# Reading an Interface, One Replacement at a Time

Our target is the bacterial transcriptional activator domain-containing protein from Gammaproteobacteria, in a sequence that may be only one domain of it. Our binder is a 65-residue miniprotein.

Target sequence: MAMQFLCSAHRQQLKRSKVVAENRWDEWMEAGREAFAQRDWQSALKYLGCSFELSEMLLSNEDLPSLSNIDRYMVSGHFLAECFARCHENCLQRHCLLAVHHHLLKLLRSPQGLGLSLQRNVEISLQMLARHYEAAGEEETLHACYQETTRLLKHRCH

Starting design: VIKIDKDDDKDVALFFDVLLAVLYKKNSKKPKEFTFSGGGTFEVDEDSDISELFLLFISFLNKSD

Modelled complex:
Amino acid sequence: MAMQFLCSAHRQQLKRSKVVAENRWDEWMEAGREAFAQRDWQSALKYLGCSFELSEMLLSNEDLPSLSNIDRYMVSGHFLAECFARCHENCLQRHCLLAVHHHLLKLLRSPQGLGLSLQRNVEISLQMLARHYEAAGEEETLHACYQETTRLLKHRCH
Amino acid sequence: VIKIDKDDDKDVALFFDVLLAVLYKKNSKKPKEFTFSGGGTFEVDEDSDISELFLLFISFLNKSD
């Protein structure tokens, strides 16, 4: 189940202009950062969640994914995960980290990903998952993630 | 020199703000130096790579204390 922060009307409005969507992402990330700094978790989750969902839309709407939109996705997704950690929402934190990692692995397996240098992004998402799984004592699950990720990276990075 | 403490939520938010500045290439040519509590120093300028900064931050988050 994907977390939903944007209503259907907002999603349609943002699909019409890439520049408007990118500017909105900026605004929500700034608001989210300020709320996080003040420990206003409810506001931080709202803004960072909107940013994360928007970055997923930007990435999905491109015929060829761009590194800048992958970076937006990475920044907002991991910031949102840190916010869930502060709220002690371990399940939501895990879902967020898994969503980022699996999306990158999907790109790595796709023809659209052939022109992209994704190794560092995949490594980052895996290390953020590792941090989470190690804290939760999920060492076997983490080992399986490492094996799958390493196999895919080796196959693609000749 | 700007100090980032992983246990200070304002510093964590500042680090994400630094990532945003790198994403939009708003950093100056003059490097700004940062240090993590517990050690480690890095610089941010107009040529900084967001992925490398993420890796530094993750390494810092993974250290004990």
């Amino acid at each position: 189940m994907a977390m939903q922060f944007l209503c259907s009307a907002h999603r349609q409005q943002l699909k019409r202009s890439k520049v408007v969507a990118e500017n909105r992402w900026d605004e929500w990330m700034e608001a989210g950062r300020e709320a996080f700094a003040q420990r206003d978790w409810q506001s931080a989750l709202k803004y960072l969640g909107c940013s994360f969902e928007l970055s997923e839309m930007l990435l999905s709407n491109e015929d060829l994914p761009s590194l800048s939109n992958i970076d937006r996705y990475m920044v907002s997704g991991h910031f949102l995960a840190e916010c869930f950690a502060r709220c002690h929402e371990n399940c939501l934190q895990r879902h967020c980290l898994l969503a980022v990692h699996h999306h990158l692995l999907k790109l790595l397996r796709s023809p659209q990903g052939l022109g992209l240098s994704l190794q560092r992004n995949v490594e980052i998402s895996l290390q953020m998952l590792a941090r989470h799984y190690e804290a939760a004592g999920e060492e076997e699950t983490l080992h399986a993630c490492y094996q799958e990720t390493t196999r895919l990276l080796k196959h693609r990075c000749h | 020199v700007i100090k980032i403490d992983k246990d200070d939520d304002k510093d964590v938010a500042l680090f994400f703000d630094v990532l945003l500045a790198v994403l939009y290439k708003k950093n100056s040519k003059k490097p700004k130096e940062f240090t993590f509590s517990g050690g480690g120093t890095f610089e941010v300028d107009e040529d900084s790579d967001i992925s490398e900064l993420f890796l530094l931050f993750i390494s810092f988050l993974n250290k004990s204390d």

How does the starting design sit? Two helices matter most in what follows. Helix 1 includes positions 9 to 24, and helix 2 includes positions 50 to 62, with D49 in the loop just before it. The model offers no placement on the target that we can trust, so we begin without a reliable list of contacts. Every complex here is modelled, and each binding outcome is a prediction read from those models, not a measurement.

The starting design is our first incumbent. Each mutant is compared with the incumbent of its moment, and it takes over only if it is predicted to do better. Before reading each result, make your own guess.

## 1. F16Q

Position 16 lies in helix 1 of the binder. The replacement exchanges a large aromatic ring for a polar, uncharged amide. Characterise the binding outcome of F16Q.

Result: Impaired binding, by prediction. The incumbent keeps F16. Neither version has a trustworthy placement, so no contacts can be compared. The loss of an oily aromatic surface is a possible reason, but only an inference.

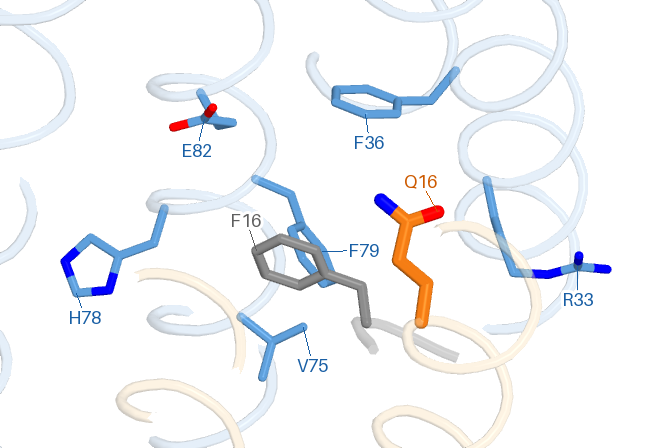
Close-up of F16Q, with the old side chain in gray, the new one in orange and target residues R33, F36, V75, H78, F79 and E82 in blue. In every panel, a dashed line is a polar contact in that particular model; some don't hold up in repeat predictions, and the text doesn't count them.

## 2. V12Q

Four residues earlier in helix 1 sits V12, a small oily side chain. Glutamine is longer and polar. Does V12Q compromise binding relative to the incumbent?

Result: Yes, the prediction is that it compromises it, and V12 stays. Again the models give no reliable contacts before or after. The change from oily to polar may be what hurts, though nothing at the interface can confirm it.

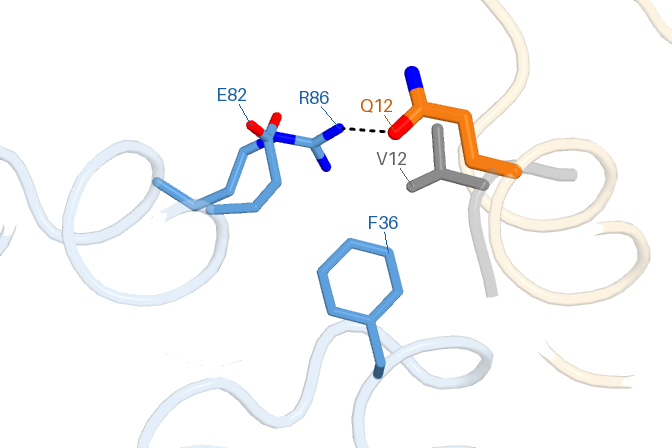
Close-up of V12Q, with target residues F36, E82 and R86.

## 3. I50V

Now we move to the start of helix 2. The replacement at position 50 keeps the side chain oily and branched but trims away one carbon. If the I50V mutant were made, would it lose grip on the target?

Result: No, its grip is expected to stay about the same. A tie does not unseat the incumbent, so I50 remains. The change is chemically mild, which fits the outcome, but without a dependable placement we cannot say what either side chain touches.

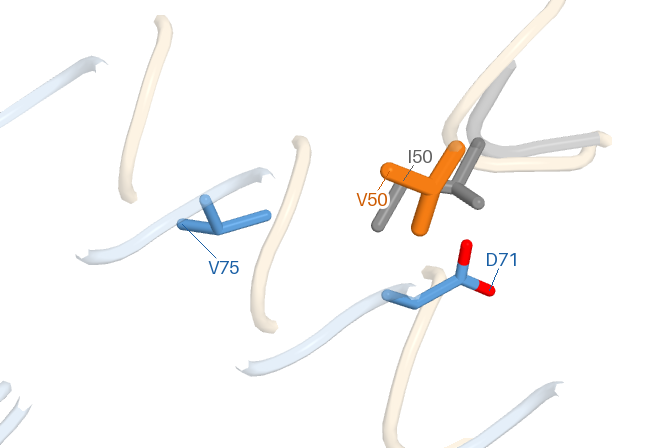
Close-up of I50V, with target residues D71 and V75.

## 4. I50P

Here is the same position with a very different residue. Proline's side chain closes back onto its own backbone, which often makes it awkward in a helix. I need a binder at least as good as the incumbent. Does the I50P mutant clear that bar?

Result: No, it is predicted to fall short, and I50 stays. Proline's poor fit in many helices is a plausible cause. The contacts cannot settle the matter, because neither placement is reliable.

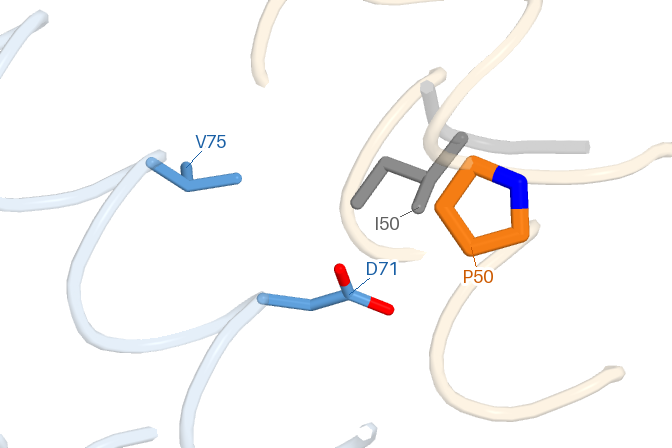
Close-up of I50P, with target residues D71 and V75.

## 5. I58V

Further along helix 2, position 58 also carries isoleucine, and the replacement is again the slightly smaller valine. When you have a moment, I would like to know how the I58V mutant compares with the incumbent in its affinity for the target.

Result: It outperforms the reference in the predictions and becomes the new incumbent. The modelled placement is now one we can read, with the binder's V58 packed against Q127 and M128 of the target. Since I58 had no reliable contacts, we cannot say which interaction produces the gain. We do learn that a compact oily side chain is compatible with this spot.

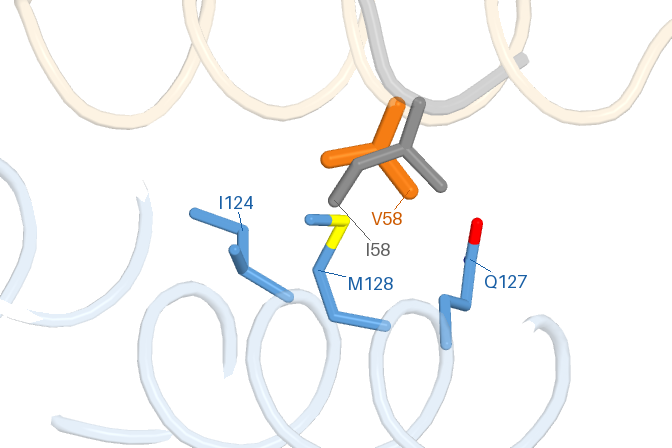
Close-up of I58V, with target residues I124, Q127 and M128.

## 6. F16Q again

The same replacement returns, this time in the incumbent that carries V58. Characterise the binding outcome of F16Q in this setting.

Result: Strongly impaired binding, by prediction, so F16 stays. Now we can see what is at stake. The phenylalanine rests against V75, H78, F79 and E82 of the target, while the glutamine mutant has no dependable placement at all. A polar amide is probably a poor substitute for an oily ring beside V75 and F79.

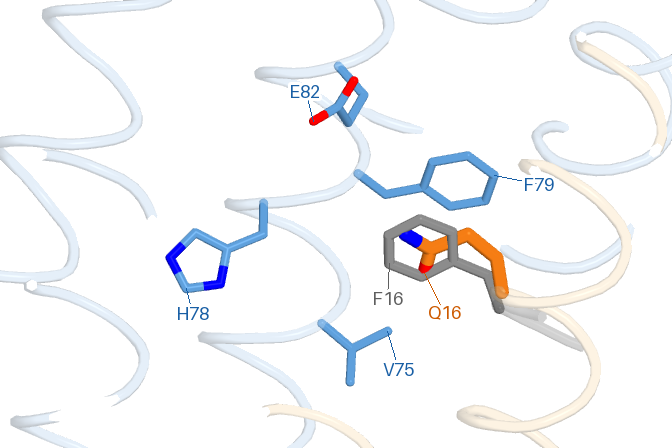
Close-up of F16Q in the design carrying V58, with target residues V75, H78, F79 and E82.

## 7. L19V

One helical turn beyond F16 comes L19. Valine is oily too, but it is shorter and branches right next to the backbone. Does L19V compromise binding relative to the incumbent?

Result: Yes, and by a large margin in the predictions. The incumbent keeps L19. Its leucine lies against the target's V75, and with valine the confident placement disappears. Both side chains are oily, so polarity is not the issue. The different shape may be.

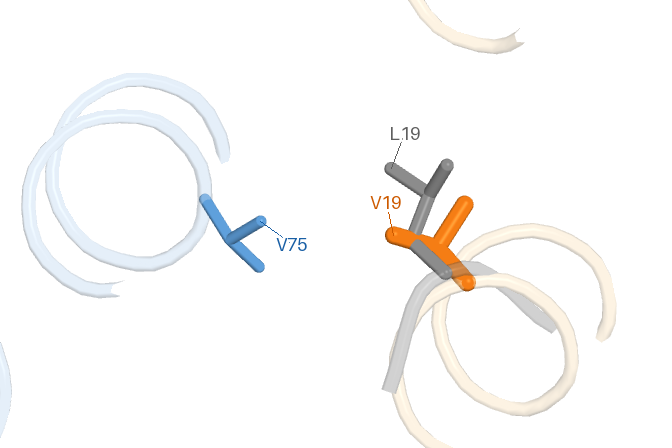
Close-up of L19V, with target residue V75.

## 8. E52Q

E52 is near the start of helix 2. Glutamine has almost the same size and outline, but not the negative charge. If the E52Q mutant were made, would it lose grip on the target?

Result: Yes, its grip is predicted to loosen, and E52 stays. Both side chains make only marginal contact with the target's R120. Elsewhere, the binder's L55 no longer packs against E123. Losing a negative charge close to an arginine is a reasonable explanation, though the direct contact itself hardly changes.

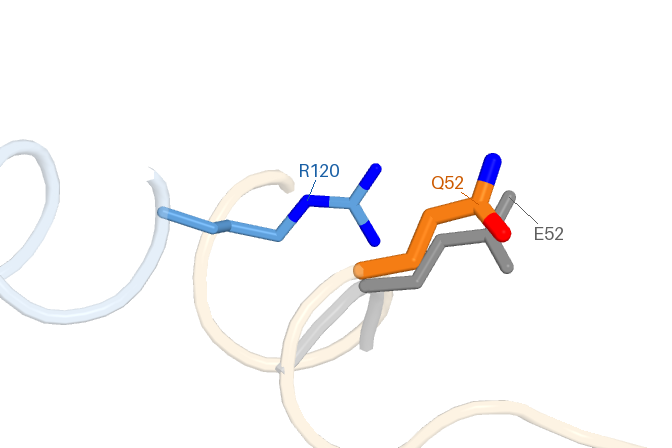
Close-up of E52Q, with target residue R120.

## 9. L61D

Near the end of helix 2, the replacement at position 61 turns an oily leucine into a negatively charged aspartate. I need a binder at least as good as the incumbent. Does the L61D mutant clear that bar?

Result: No, the models have it falling short, and L61 is retained. That leucine packs on M128 and R131 of the target, whereas the aspartate mutant has no reliable placement. You might have hoped for an attraction between the acid and R131. The likelier story is that a charged group is a poor partner for M128.

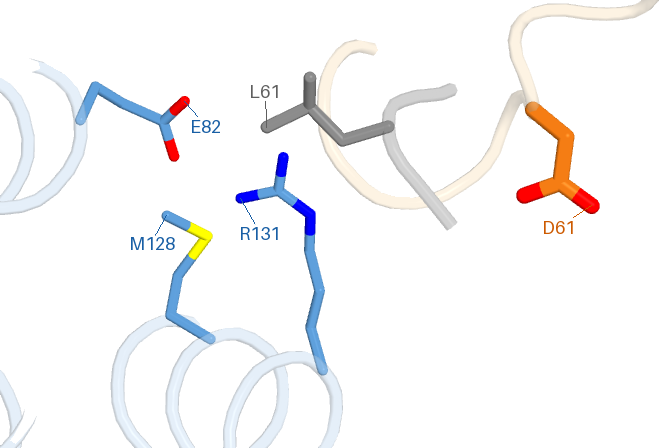
Close-up of L61D, with the mutant laid onto the earlier design's pose and target residues E82, M128 and R131.

## 10. D17W

Back in helix 1, D17 is small and negatively charged. Tryptophan is bulky, aromatic and neutral. When you have a moment, I would like to know how the D17W mutant compares with the incumbent in its affinity for the target.

Result: It falls short of the reference, according to the predictions, and D17 stays. The aspartate packs on the target's R33 and forms a salt bridge with it. The tryptophan mutant has no confident placement to replace that. The loss of charge opposite an arginine is the simplest inference.

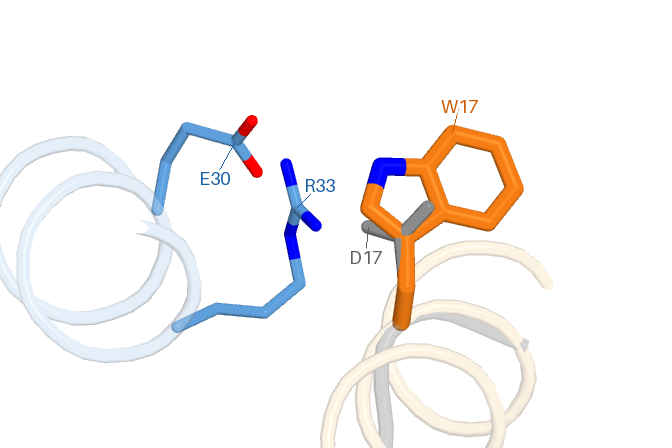
Close-up of D17W, with target residues E30 and R33.

## 11. I50V again

We have met this replacement before, in the starting design. Now it is placed in the incumbent carrying V58. Characterise the binding outcome of I50V here.

Result: Improved binding, by prediction. V50 is carried forward alongside V58. Isoleucine and valine both pack on the target's D71, so the local contact does not explain the gain. The differences lie elsewhere: S51 gains a hydrogen bond to R120, and N62 gains one to the backbone of Q127. Against that, D9 loses its packing on R39, and L61 loses its packing on M128. Perhaps the slimmer side chain allows a better overall fit, but that is an inference.

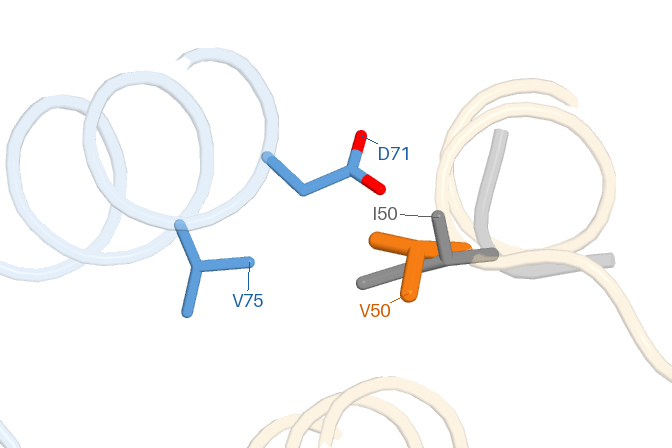
Close-up of I50V in the design carrying V58, with target residues D71 and V75.

## 12. L19I

Isoleucine has exactly as many carbons as leucine, arranged differently, with the branch beside the backbone. Does L19I compromise binding relative to the incumbent?

Result: Yes, severely, in the predictions, and L19 remains. The packing on the target's V75 shrinks to a marginal touch. L23 also loses its packing on D71, and the hydrogen bonds from S51 to R120 and from N62 to the backbone of Q127 vanish. As size and oiliness are preserved, shape is the natural suspect. Valine, which failed here too, shares that branch beside the backbone.

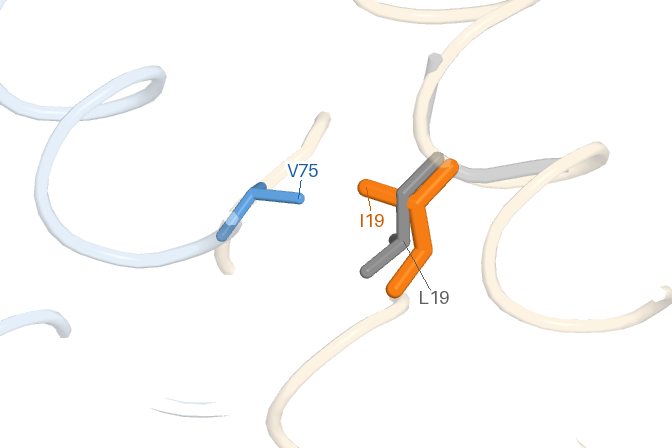
Close-up of L19I, with target residue V75.

## 13. L23H

One more turn along helix 1 is L23. Histidine brings a polar ring in place of a flexible oily chain. If the L23H mutant were made, would it lose grip on the target?

Result: Yes, its grip is predicted to loosen, so L23 stays. Leucine packs on the target's D71 and R72. Histidine still packs on R72 but exchanges D71 for S68. Contact survives, then, but its character changes, and the added polarity may be the cost.

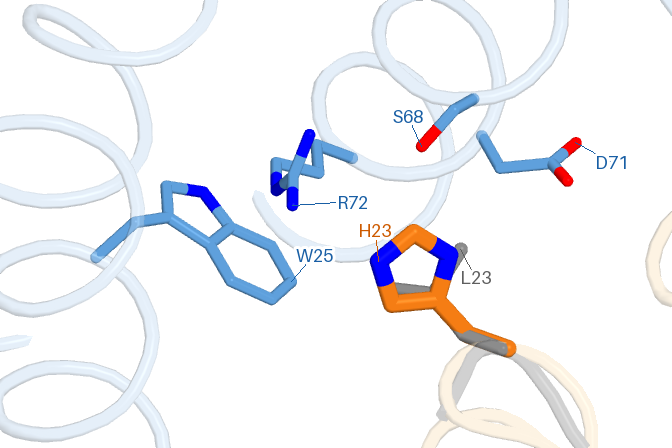
Close-up of L23H, with target residues W25, S68, D71 and R72.

## 14. S51A

S51 sits beside V50 in helix 2. Alanine is close in size to serine but lacks the hydroxyl group. I need a binder at least as good as the incumbent. Does the S51A mutant clear that bar?

Result: No, it is predicted to fall far short, and S51 is kept. The serine packs on the target's R120 and hydrogen-bonds to it. Alanine's side chain cannot form such a bond, and the mutant has no trustworthy placement. The missing hydroxyl is the likely cause.

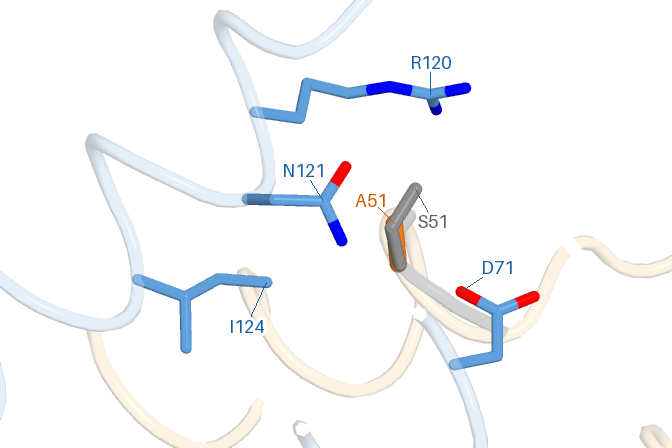
Close-up of S51A, with target residues D71, R120, N121 and I124.

## 15. D49N

D49 occupies the loop leading into helix 2. Asparagine nearly matches it in size but carries no charge. When you have a moment, I would like to know how the D49N mutant compares with the incumbent in its affinity for the target.

Result: It falls short of the reference in the predictions, so D49 remains. The aspartate makes a salt bridge with the target's R120, and asparagine manages only a faint contact with the same residue. With size almost constant, the lost charge is the probable reason.

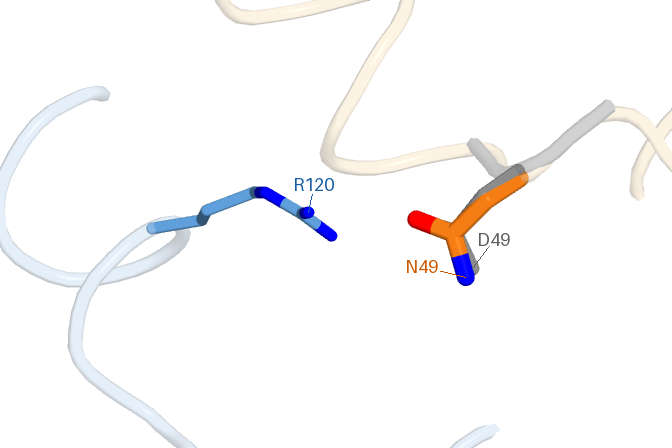
Close-up of D49N, with target residue R120.

## 16. L23S

We return to position 23 with serine, which is both smaller and more polar than leucine. Characterise the binding outcome of L23S.

Result: Strongly impaired binding, by prediction, and L23 stays. The leucine's packing on D71 and R72 of the target has no counterpart, because the serine mutant lacks a confident placement. Both polar replacements tried here do worse than leucine, which suggests that the position benefits from an oily side chain.

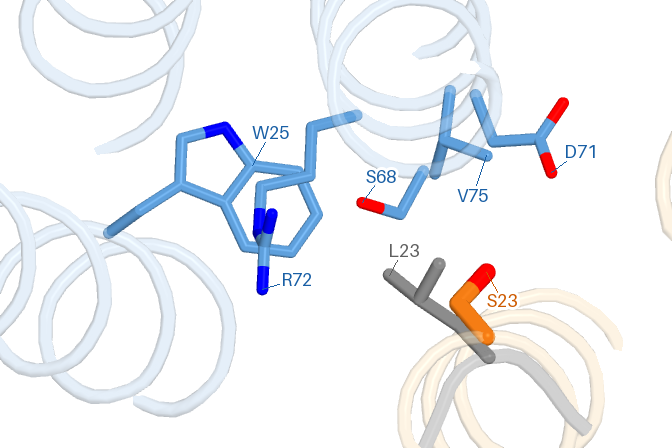
Close-up of L23S, with target residues W25, S68, D71, R72 and V75.

## 17. F16L

Glutamine has already been tested at position 16. Leucine asks a different question, because it stays oily while giving up the aromatic ring. Does F16L compromise binding relative to the incumbent?

Result: No, the prediction is an improvement, and L16 joins V50 and V58 in the new incumbent. Phenylalanine packs on the target's V75 and F79. Leucine keeps F79, gives up V75 and reaches M29 and R33. Elsewhere, D9 now packs on R86 and F54 on F79, while L19 loses V75. A smaller oily side chain may simply fit better, and the ring is evidently not required.

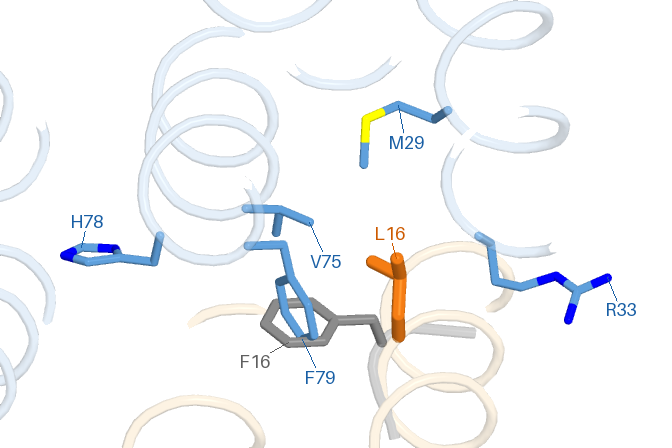
Close-up of F16L, with target residues M29, R33, V75, H78 and F79.

## 18. F54L

The same exchange, ring for leucine, now comes at position 54 in helix 2. If the F54L mutant were made, would it lose grip on the target?

Result: No, its grip is expected to stay about the same. F54 keeps its place, since a tie changes nothing. The phenylalanine packs on M74, V75, H78, F79 and I124 of the target, whereas leucine retains only M74 and I124. The shorter contact list would suggest a loss, so the contacts do not explain the tie.

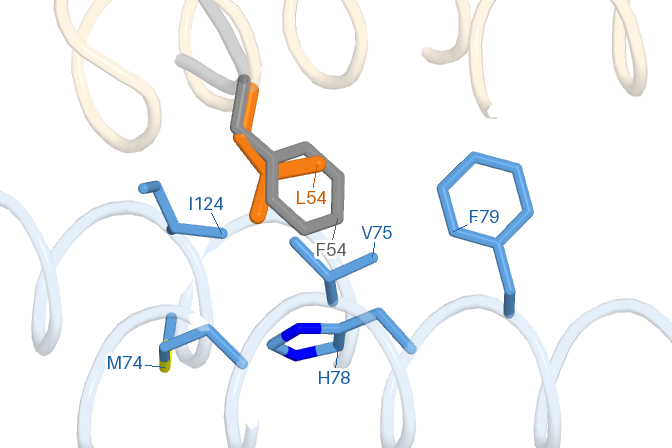
Close-up of F54L, with target residues M74, V75, H78, F79 and I124.

## 19. D9P

D9 lies in the early part of helix 1. Proline removes its negative charge and brings a rigid ring. I need a binder at least as good as the incumbent. Does the D9P mutant clear that bar?

Result: No, it is predicted to fall short, and D9 stays. Both residues pack on F36, R39 and W41 of the target, but the aspartate also packs on R86 and forms salt bridges with R39 and R86. The mutant gains a hydrogen bond from the backbone of K6 to R86, yet F54 loses M74 and N62 loses its bond to Q127. The missing charge is the most direct explanation.

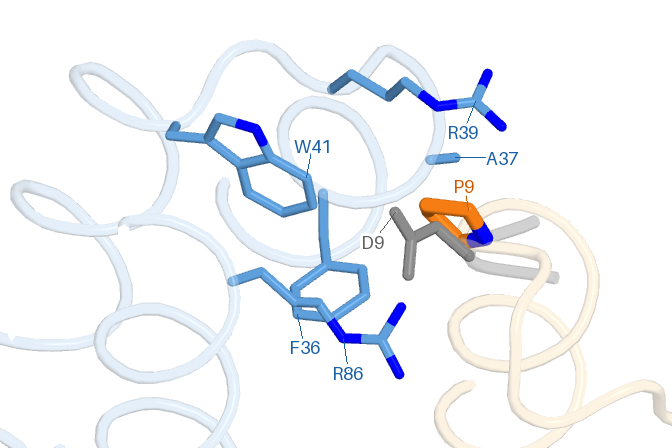
Close-up of D9P, with target residues F36, A37, R39, W41 and R86.

## The design that remains

The overall best is the incumbent with L16, V50 and V58. It is predicted to bind far better than the starting design, and its modelled interface is a confident one.

Final design: VIKIDKDDDKDVALFLDVLLAVLYKKNSKKPKEFTFSGGGTFEVDEDSDVSELFLLFVSFLNKSD

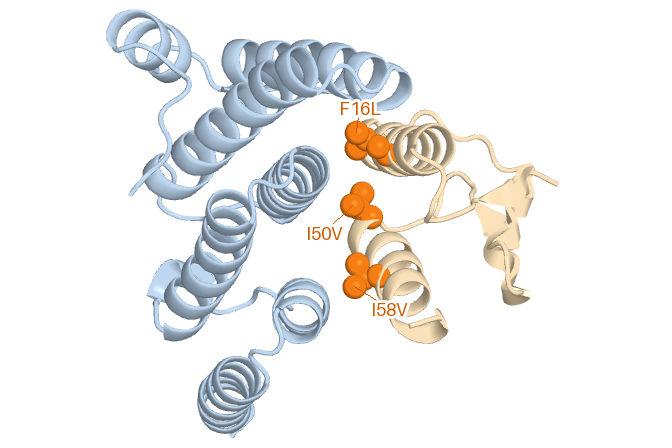
The whole final complex, with the target in pale blue, the binder in pale orange and the side chains that differ from the start shown as orange spheres.

## What this target wants from a binder

The predictions favor two helices that combine oily contacts with well-placed acids. In helix 1, L16, L19, L20 and L23 face a target surface that includes W25, M29, V75 and F79. Position 16 favors leucine over phenylalanine, and phenylalanine over glutamine. Position 19 favors leucine itself, since even valine and isoleucine are predicted to cost a great deal. Position 23 should stay oily, because histidine and serine both do worse. V12 packs on the target's F36 and F79, and glutamine is disfavored there.

In helix 2, V50 and V58 suit their places. The benefit of valine at 50 appears only once V58 is present, so it may depend on context, and proline is best avoided there. L61 should not become aspartate. Position 54 accepts either phenylalanine or leucine.

The target's arginines call for negative charge: D9 toward R39 and R86, D17 toward R33, and D49 toward R120. E52 also lies against R120 and is better left charged. S51 needs its hydroxyl for the same arginine. The advice the predictions support is to keep those acids, keep the oily positions oily, and attend to side-chain shape as well as size.